# Nanobody mutations against UPF0102 protein CSB21_02265

Target, the bacterial UPF0102 protein CSB21_02265: MNFFNKGLKAERFASGFLKKKGYKILETNFSSKFGEIDIIAKESDILCFIEVKYRKNRDFGLPEEFVDLRKQKKIIKTALYYLFVKNQDNINIRFDIVAVEKDLKGNFKARLIRNGFEADIE

Starting nanobody, numbered sequentially along the chain: EVQLLESGGGLVQAGDSLRLSCAASGRTSSINVYGWFRQAPGKEREFVAAIYPLFEETYYADSVKGRFTISRDNAKNTVYLQMNSLKPEDTAIYYCAAGERLGSNGPYLPDFYKYWGQGTQVTVSS

A model of the two together, with the target as the first chain:
């Protein structure tokens, strides 16, 4: 099992986890010239752009939901591009985080952080 | 508030080139699209070109494709319309417009835009 395959399994687990939470998955692995978004889904009338964080180690003390500012900016620009190409206007959007890790038995666990960061849209 | 100021209009002969400028000032960070429209006497305002600065995506009316180019200088907050191979039919008042809306199929509609300049006259003689 290489590192790439574990990331794919974590993202598939996050999708199932979100469906159980009432999200409707619209797309996975949306890619653009500006960056990538792991999962795009709807929760009620809110269009959610979701970053999946896979953590094997919890040794540095940062919250599992932390997304650095550079990554946040890439996700925001990519989300705006998604809205642009889909001709989505006046829609409520949100940026969520799904933190994924394995427990001691090797089973995936997930935690949902709604509104994990906000776009500075004026 | 956003303020738009056009310049570069004038009287030219068919086949000539002109470059229009649109200087944007004020709260320009909220602007997602800039457009050029034109209005000839007795006619409705028509779409010419648009640019989405964030994505550098451009759009043109069929009547100007291959002859006109829209561009933007981020450092100067200025949008340009380079008009080549001008025809008498291009005679009009040219308006710069700016909008806060986002969407790839909306830029040819005047209602997509919130802010408008006062216009600059372009006259192309035969």
């Amino acid at each position: 099992m290489n590192f790439f395959n574990k990331g794919l399994k974590a993202e598939r687990f996050a999708s199932g986890f979100l469906k159980k939470k009432g999200y409707k998955i619209l797309e996975t692995n949306f890619s653009s010239k500006f960056g990538e978004i792991d999962i795009i889904a709807k929760e009620s009338d809110i269009l959610c752009f979701i970053e999946v964080k896979y953590r094997k180690n919890r040794d540095f003390g940062l919250p599992e939901e932390f997304v650095d500012l550079r990554k946040q900016k890439k996700i925001i620009k990519t989300a705006l591009y998604y809205l642009f190409v889909k001709n989505q206007d006046n829609i409520n959007i949100r940026f969520d985080i799904v933190a994924v890790e394995k427990d001691l038995k090797g089973n995936f666990k997930a935690r949902l952080i709604r509104n994990g960061f906000e776009a500075d849209i004026e | 508030e956003v303020q738009l100021l056009e310049s570069g209009g004038g009287l030219v002969q068919a086949g000539d080139s002109l470059r229009l400028s649109c200087a944007a000032s004020g709260r320009t960070s909220s602007i997602n699209v800039y457009g050029w429209f034109r209005q000839a006497p007795g006619k409705e305002r028509e779409f010419v070109a648009a640019i989405y600065p964030l994505f550098e995506e451009t759009y043109y009316a069929d009547s100007v494709k291959g002859r006109f180019t829209i561009s933007r200088d981020n450092a100067k907050n200025t949008v340009y319309l380079q008009m080549n191979s001008l025809k008498p039919e291009d005679t009009a008042i040219y308006y710069c417009a700016a909008g806060e809306r986002l969407g790839s199929n909306g830029p040819y509609l005047p209602d997509f835009y919130k802010y408008w300049g006062q216009g600059t006259q372009v006259t192309v003689s035969s």

All structures and effects on binding were computed predictions, not measurements.

## E56→D and G103→A

E56→D and G103→A yielded a tighter predicted binder than the start. In CDR2, E56 had made no steady contact, while the shorter D56 grazed target K33. In CDR3, A103 kept the glycine's light contact with target F84 and N87 and also brushed D89. Binder F55 gained a backbone hydrogen bond to target K33 and binder E57 a hydrogen bond to target Y81, although binder L54 stopped leaning on target L80. Neither mutation could be credited alone, and the pair became the baseline.

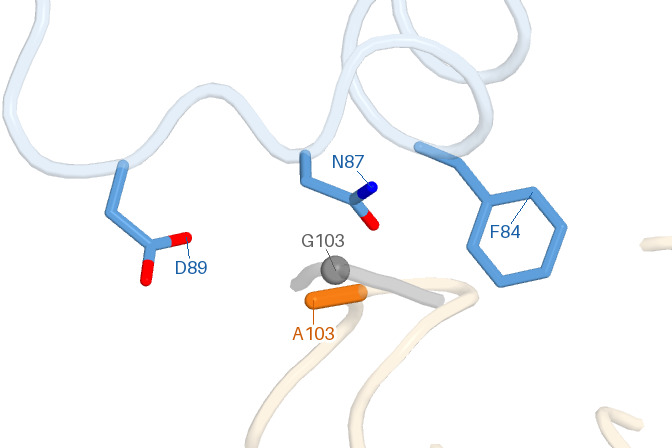
G103→A beside target F84, N87 and D89, with the old side chain gray, the new one orange and target residues blue. In every panel, a dashed line is a polar contact in that particular model; the discussion ignores those that don't recur across predictions.

## S29→D and L54→Y

Predicted binding under S29→D and L54→Y was severely impaired. S29 in CDR1 had only skimmed target E122, while L54 in CDR2 had rested against helical target K77, with a backbone hydrogen bond to it. The mutant could not be placed reliably. Repulsion between D29 and the target's glutamate, or the tyrosine's bulk, may have contributed.

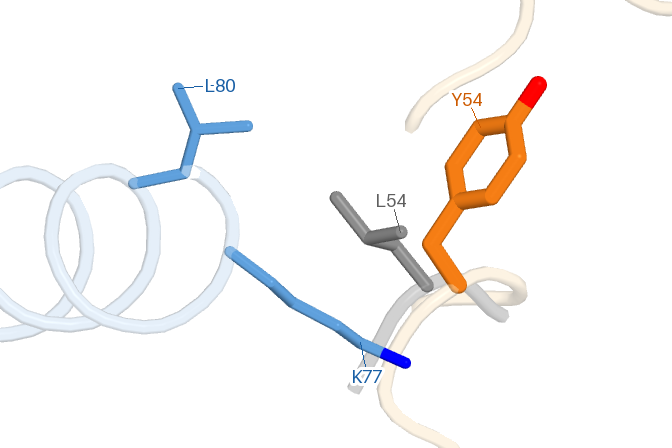
L54→Y, overlaid on the baseline pose, near target K77 and L80.

## L54→W and N105→Q

Carrying L54→W and N105→Q, the binder was predicted to be much weaker than the baseline. N105 in CDR3 had lain against target loop residue N87 and made a backbone hydrogen bond to it. Both replacements were larger and might have crowded the interface, but no dependable structure emerged to show this.

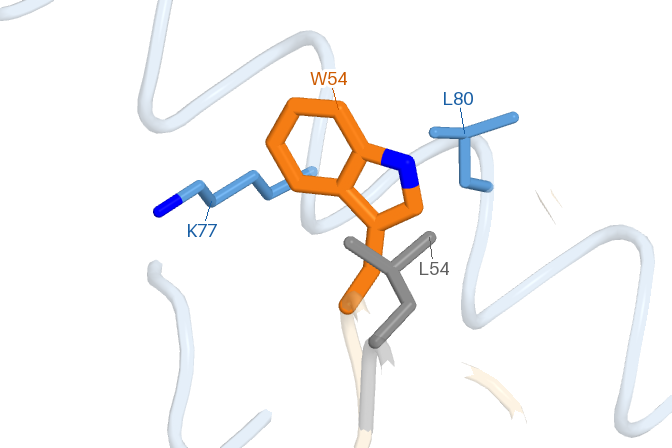
L54→W beside target K77 and L80.

## Y52→F and Y59→K

The predicted effect of Y52→F and Y59→K on binding was favorable. Both CDR2 tyrosines had pressed against helical target F84. F52 kept that aromatic contact without the hydroxyl, while K59 made no lasting contact. Binder A103 settled against target N87, and binder F55 lost its hydrogen bond to target K33. These shifts did not clearly explain the gain, but the mutant became the baseline.

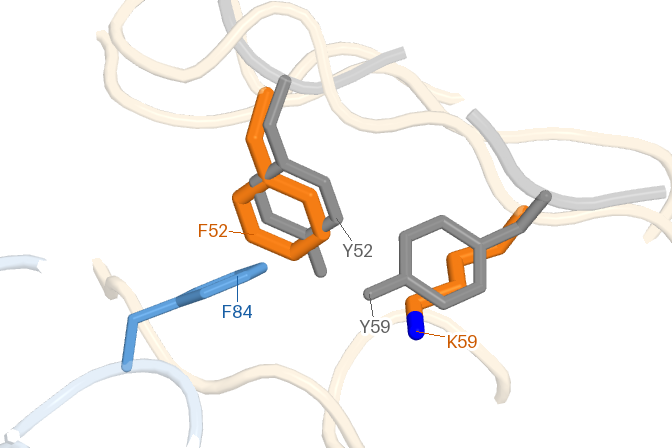
Y52→F and Y59→K around target F84.

## R101→T and S104→R

With R101→T and S104→R, both in CDR3, the modelled binder held the target less firmly. Short, neutral T101 gave up the arginine's salt bridge to target D89 and hardly reached it. R104 kept the serine's backbone hydrogen bonds to target F84 and N87, adding a hydrogen bond to Y81 and contact with V85. Binder E57 lost its salt bridge to target K33. The broken charge pairs probably outweighed the additions.

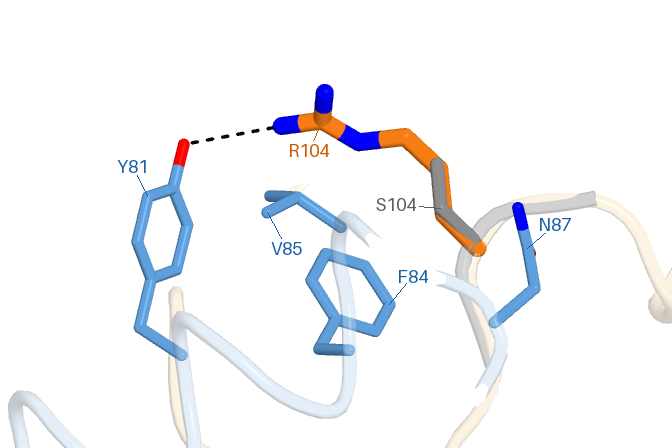
S104→R with target Y81, F84, V85 and N87.

## S104→Y and N105→D

S104→Y and N105→D yielded a binder predicted to be about equivalent to the baseline, which was retained. Y104 reproduced the serine's contacts, plausibly because its hydrogen bonds ran through the backbone. D105, similar in shape to asparagine, added a hydrogen bond to target N87 without an evident net benefit.

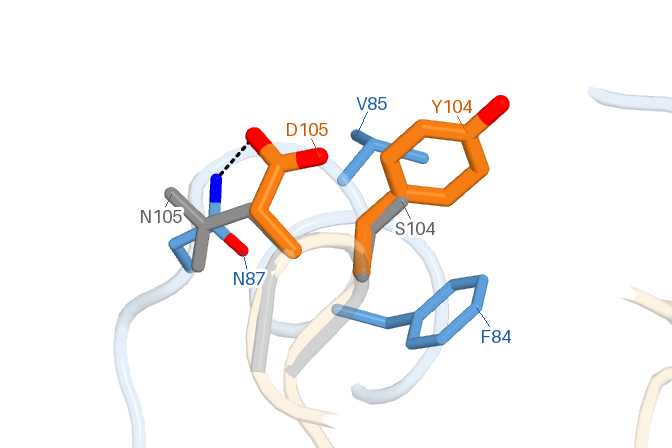
S104→Y and N105→D near target F84, V85 and N87.

## L54→P and L102→I

Binding under L54→P and L102→I was predicted to be greatly impaired. In this baseline, L54 had nestled against target K77 and L80, whereas P54 made only a backbone hydrogen bond to K77. In CDR3, I102 kept the leucine's contact with target F84 and added L80. Lost nonpolar contact at 54, or loop strain from proline or the branched isoleucine, could have been responsible.

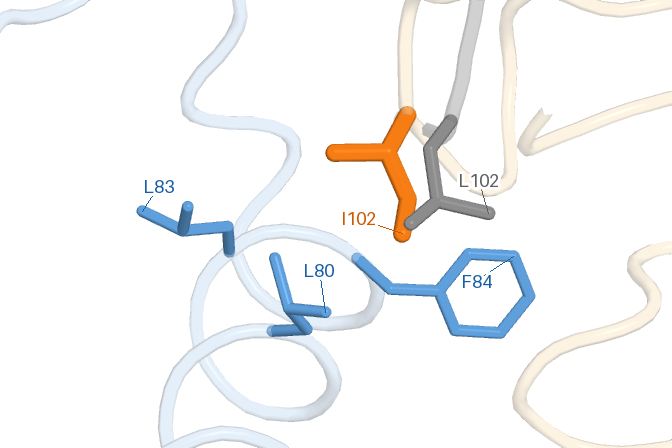
L102→I beside target L80, L83 and F84.

## F52→L and G106→N

Carrying F52→L and G106→N, the binder fell far below the baseline in predicted binding, and its placement was uncertain. Leucine removed an aromatic ring that had met target F84. G106 in CDR3 had no steady target contact, but glycine permits backbone shapes that the loop may have needed.

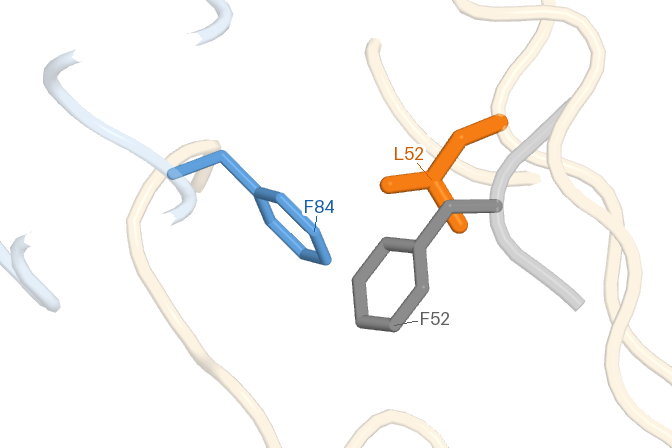
F52→L next to target F84.

## S29→T and E57→R

The computed effect of S29→T and E57→R on binding was strongly unfavorable, and no trustworthy complex emerged. E57 in CDR2 had formed a salt bridge with target K33, hydrogen-bonded to Y81 and lain against F84. Putting a positive charge near that lysine seemed a likelier cause than the conservative change at peripheral position 29.

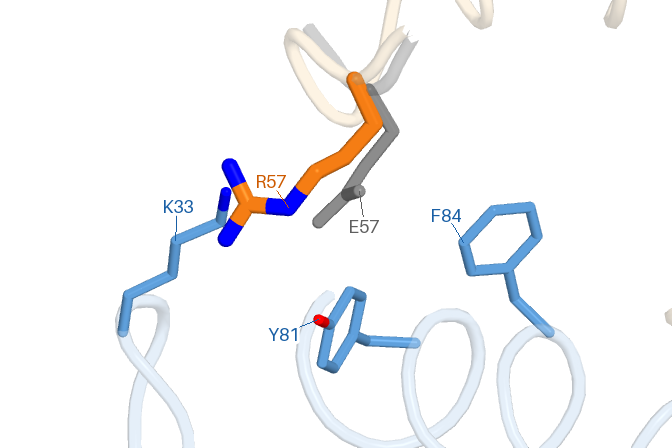
E57→R, overlaid on the baseline pose, with target K33, Y81 and F84.

## F52→L and L102→V

With F52→L and L102→V, the binder was expected to hold the target far less firmly. Both original residues had rested on target F84, and smaller side chains might have left its ring poorly covered. The predicted arrangement was too uncertain to confirm this.

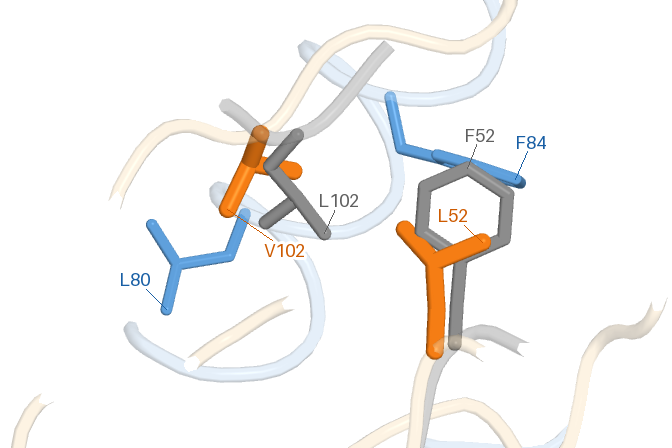
L102→V and F52→L near target L80 and F84.

## L102→V and N105→I

L102→V and N105→I yielded a much looser predicted binder, with no well-defined position on the target. Valine shortened a side chain that had reached target F84, and isoleucine put a nonpolar group beside polar target N87. Both branch close to the backbone, which may have distorted CDR3.

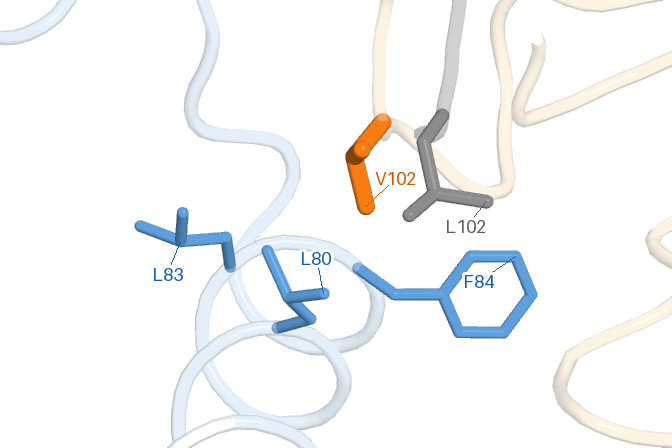
L102→V beside target L80, L83 and F84.

## L54→H and S104→E

Modelled binding under L54→H and S104→E was impaired. H54 made a backbone hydrogen bond to target K77 but lost the leucine's nonpolar contact with K77 and L80. E104 kept the serine's contacts and added none. The loss at 54 was the visible cost, though the new negative charge could also have mattered.

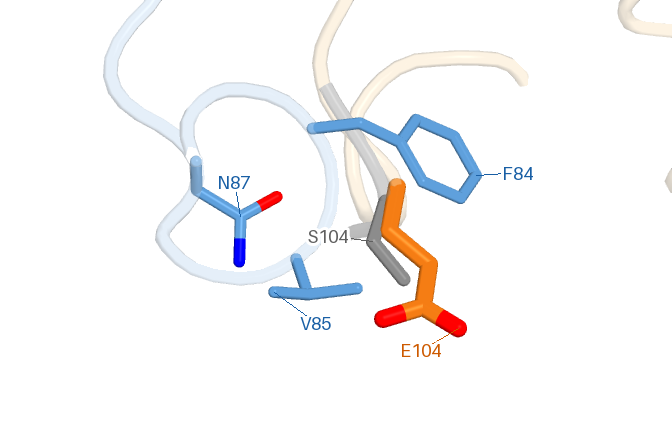
S104→E near target F84, V85 and N87.

## F55→R and L102→H

Carrying F55→R and L102→H, the binder was predicted to be far weaker and could not be positioned with confidence. F55 in CDR2 had sat among target F34, K77, L80, Y81 and F84. A charged arginine probably suited this largely hydrophobic patch poorly, and histidine also made position 102 more polar beside target F84.

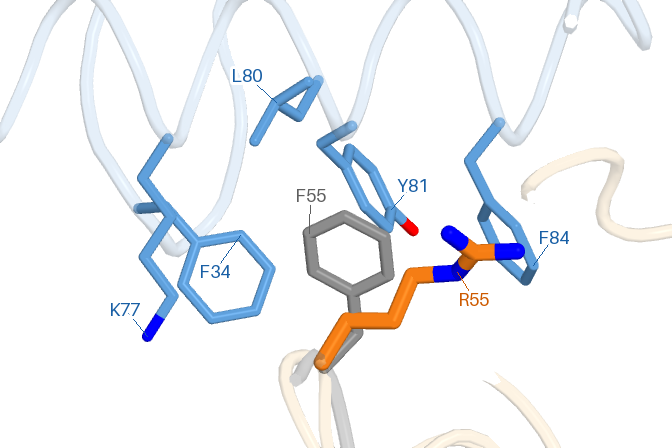
F55→R, overlaid on the baseline pose, among target F34, K77, L80, Y81 and F84.

## E57→D and N105→V

The predicted effect of E57→D and N105→V on binding was highly unfavorable. D57 still touched target F84 but lost the salt bridge to K33 and the hydrogen bond to Y81, presumably for lack of reach. V105 kept the asparagine's contacts with target N87, although a cost from its branching could not be excluded.

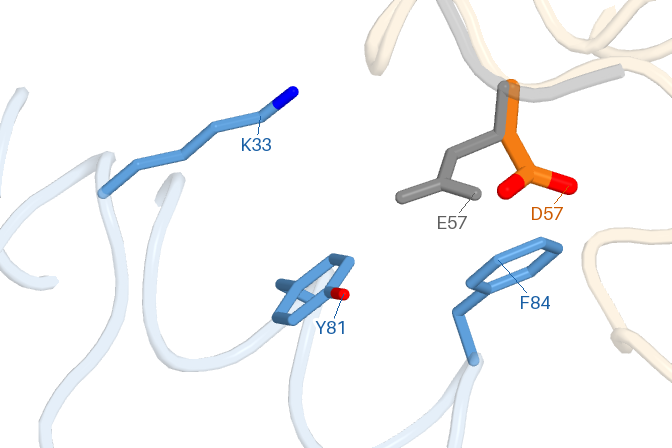
E57→D with target K33, Y81 and F84.

## L54→Y and S104→T

With L54→Y and S104→T, the binder's predicted hold on the target weakened. Y54 stayed against target K77 and L80 and gained a backbone hydrogen bond to K77. T104 kept the serine's contacts and added target V85. The contacts did not explain the decline.

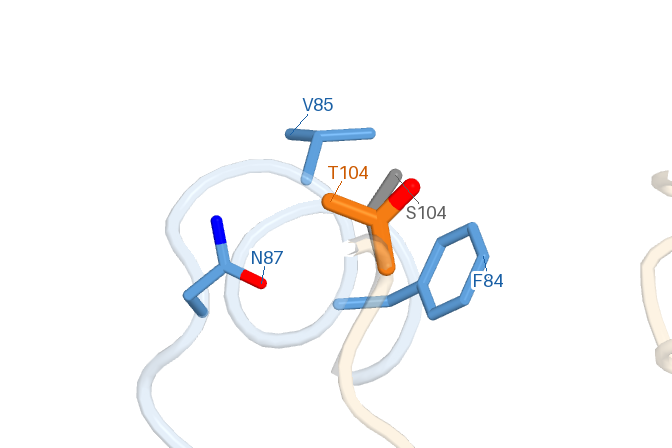
S104→T beside target F84, V85 and N87.

## S104→Y and G106→N

S104→Y and G106→N yielded a far looser binder in the prediction. Y104 again preserved the serine's contacts, and N106 only grazed target N87. Because S104→Y had been tolerated alongside N105→D, suspicion fell on the loss of glycine and its backbone freedom.

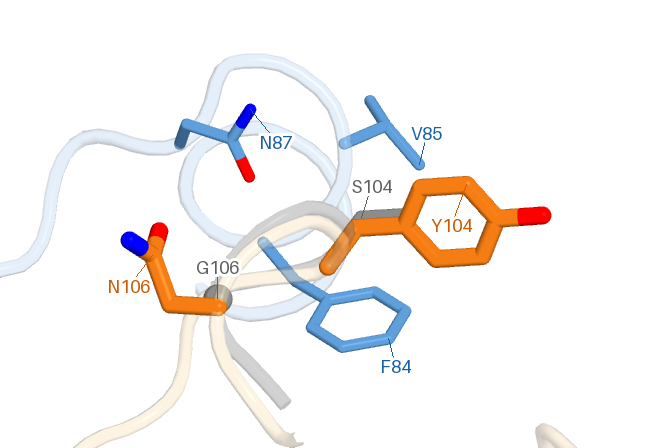
S104→Y and G106→N near target F84, V85 and N87.

## F55→L and G106→N

Computed binding under F55→L and G106→N was heavily impaired, and the complex was poorly defined. Leucine might have underfilled the target patch that F55 had occupied. However, the other G106→N mutants had also fared very badly, so the cost of F55→L remained unclear.

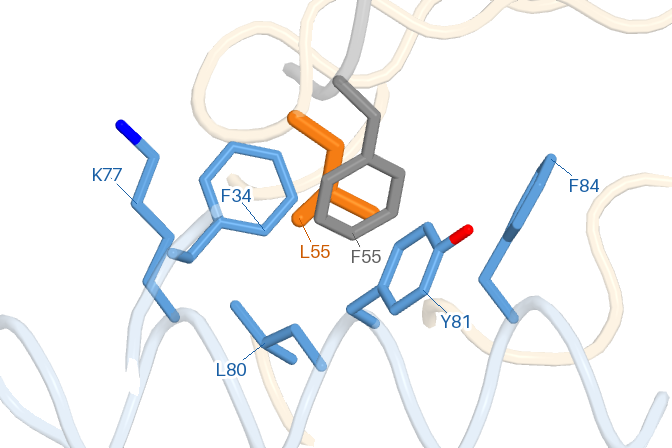
F55→L among target F34, K77, L80, Y81 and F84.

## A103→L and S104→R

Carrying A103→L and S104→R, the binder improved on the baseline in predicted binding, and both mutations were kept. L103 extended the alanine's contact with target N87 and D89 to Q88. R104 again reached target Y81 and V85 while keeping the backbone hydrogen bonds, and binder E57 again lost its salt bridge to target K33. The contrast with the earlier S104→R mutant suggested a benefit from retaining binder R101, from the leucine's wider contact, or from both.

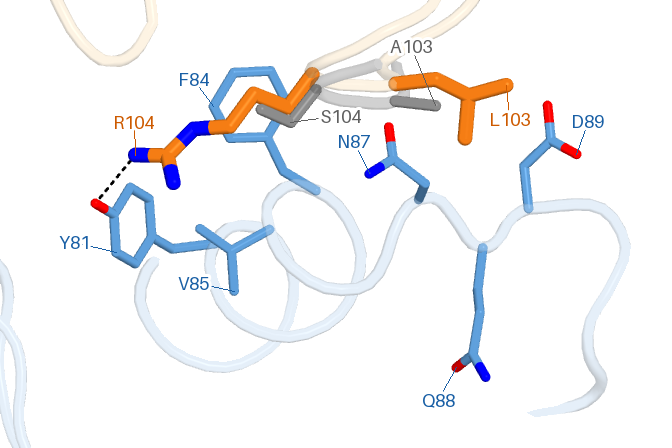
S104→R and A103→L with target Y81, F84, V85, N87, Q88 and D89.

## What the predictions favored

The best design carried Y52→F, E56→D, Y59→K, G103→L and S104→R. It had a confidently modelled interface and far better predicted binding than the start.

Final sequence: EVQLLESGGGLVQAGDSLRLSCAASGRTSSINVYGWFRQAPGKEREFVAAIFPLFDETKYADSVKGRFTISRDNAKNTVYLQMNSLKPEDTAIYYCAAGERLLRNGPYLPDFYKYWGQGTQVTVSS

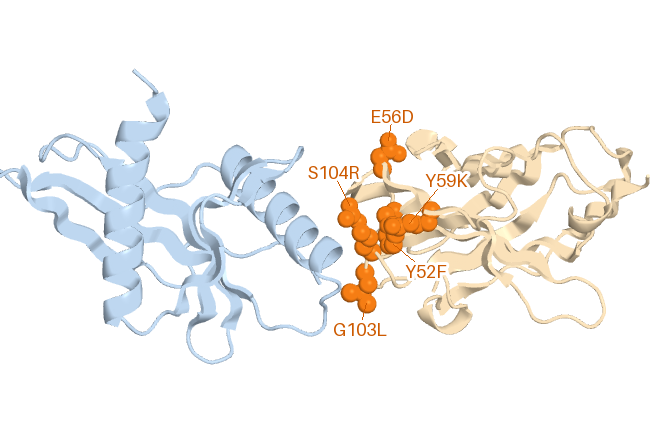
The whole final complex, with the target pale blue, the binder pale orange and side chains that differ from the start as orange spheres.

Since mutations came in pairs, preferences at single positions remained inferences. The predictions favored surrounding target F84 with hydrophobic binder residues: an aromatic ring at 52, leucine at 102, and phenylalanine at 55, which also met target F34, K77, L80 and Y81. Leucine was preferred at 54, against target K77, and glutamate at 57, although its salt bridge to target K33 was absent from the best design.

In CDR3, they favored arginine at 101 for target D89, leucine at 103 along the target's N87–D89 loop, and backbone hydrogen bonds from 104 and 105 to target F84 and N87. Arginine at 104 also reached target Y81 and V85, and asparagine or aspartate suited 105. The changes to avoid were shrinking or adding polarity to the hydrophobic core, placing rings at 54, shortening or reversing the charge of E57, removing R101, and replacing G106.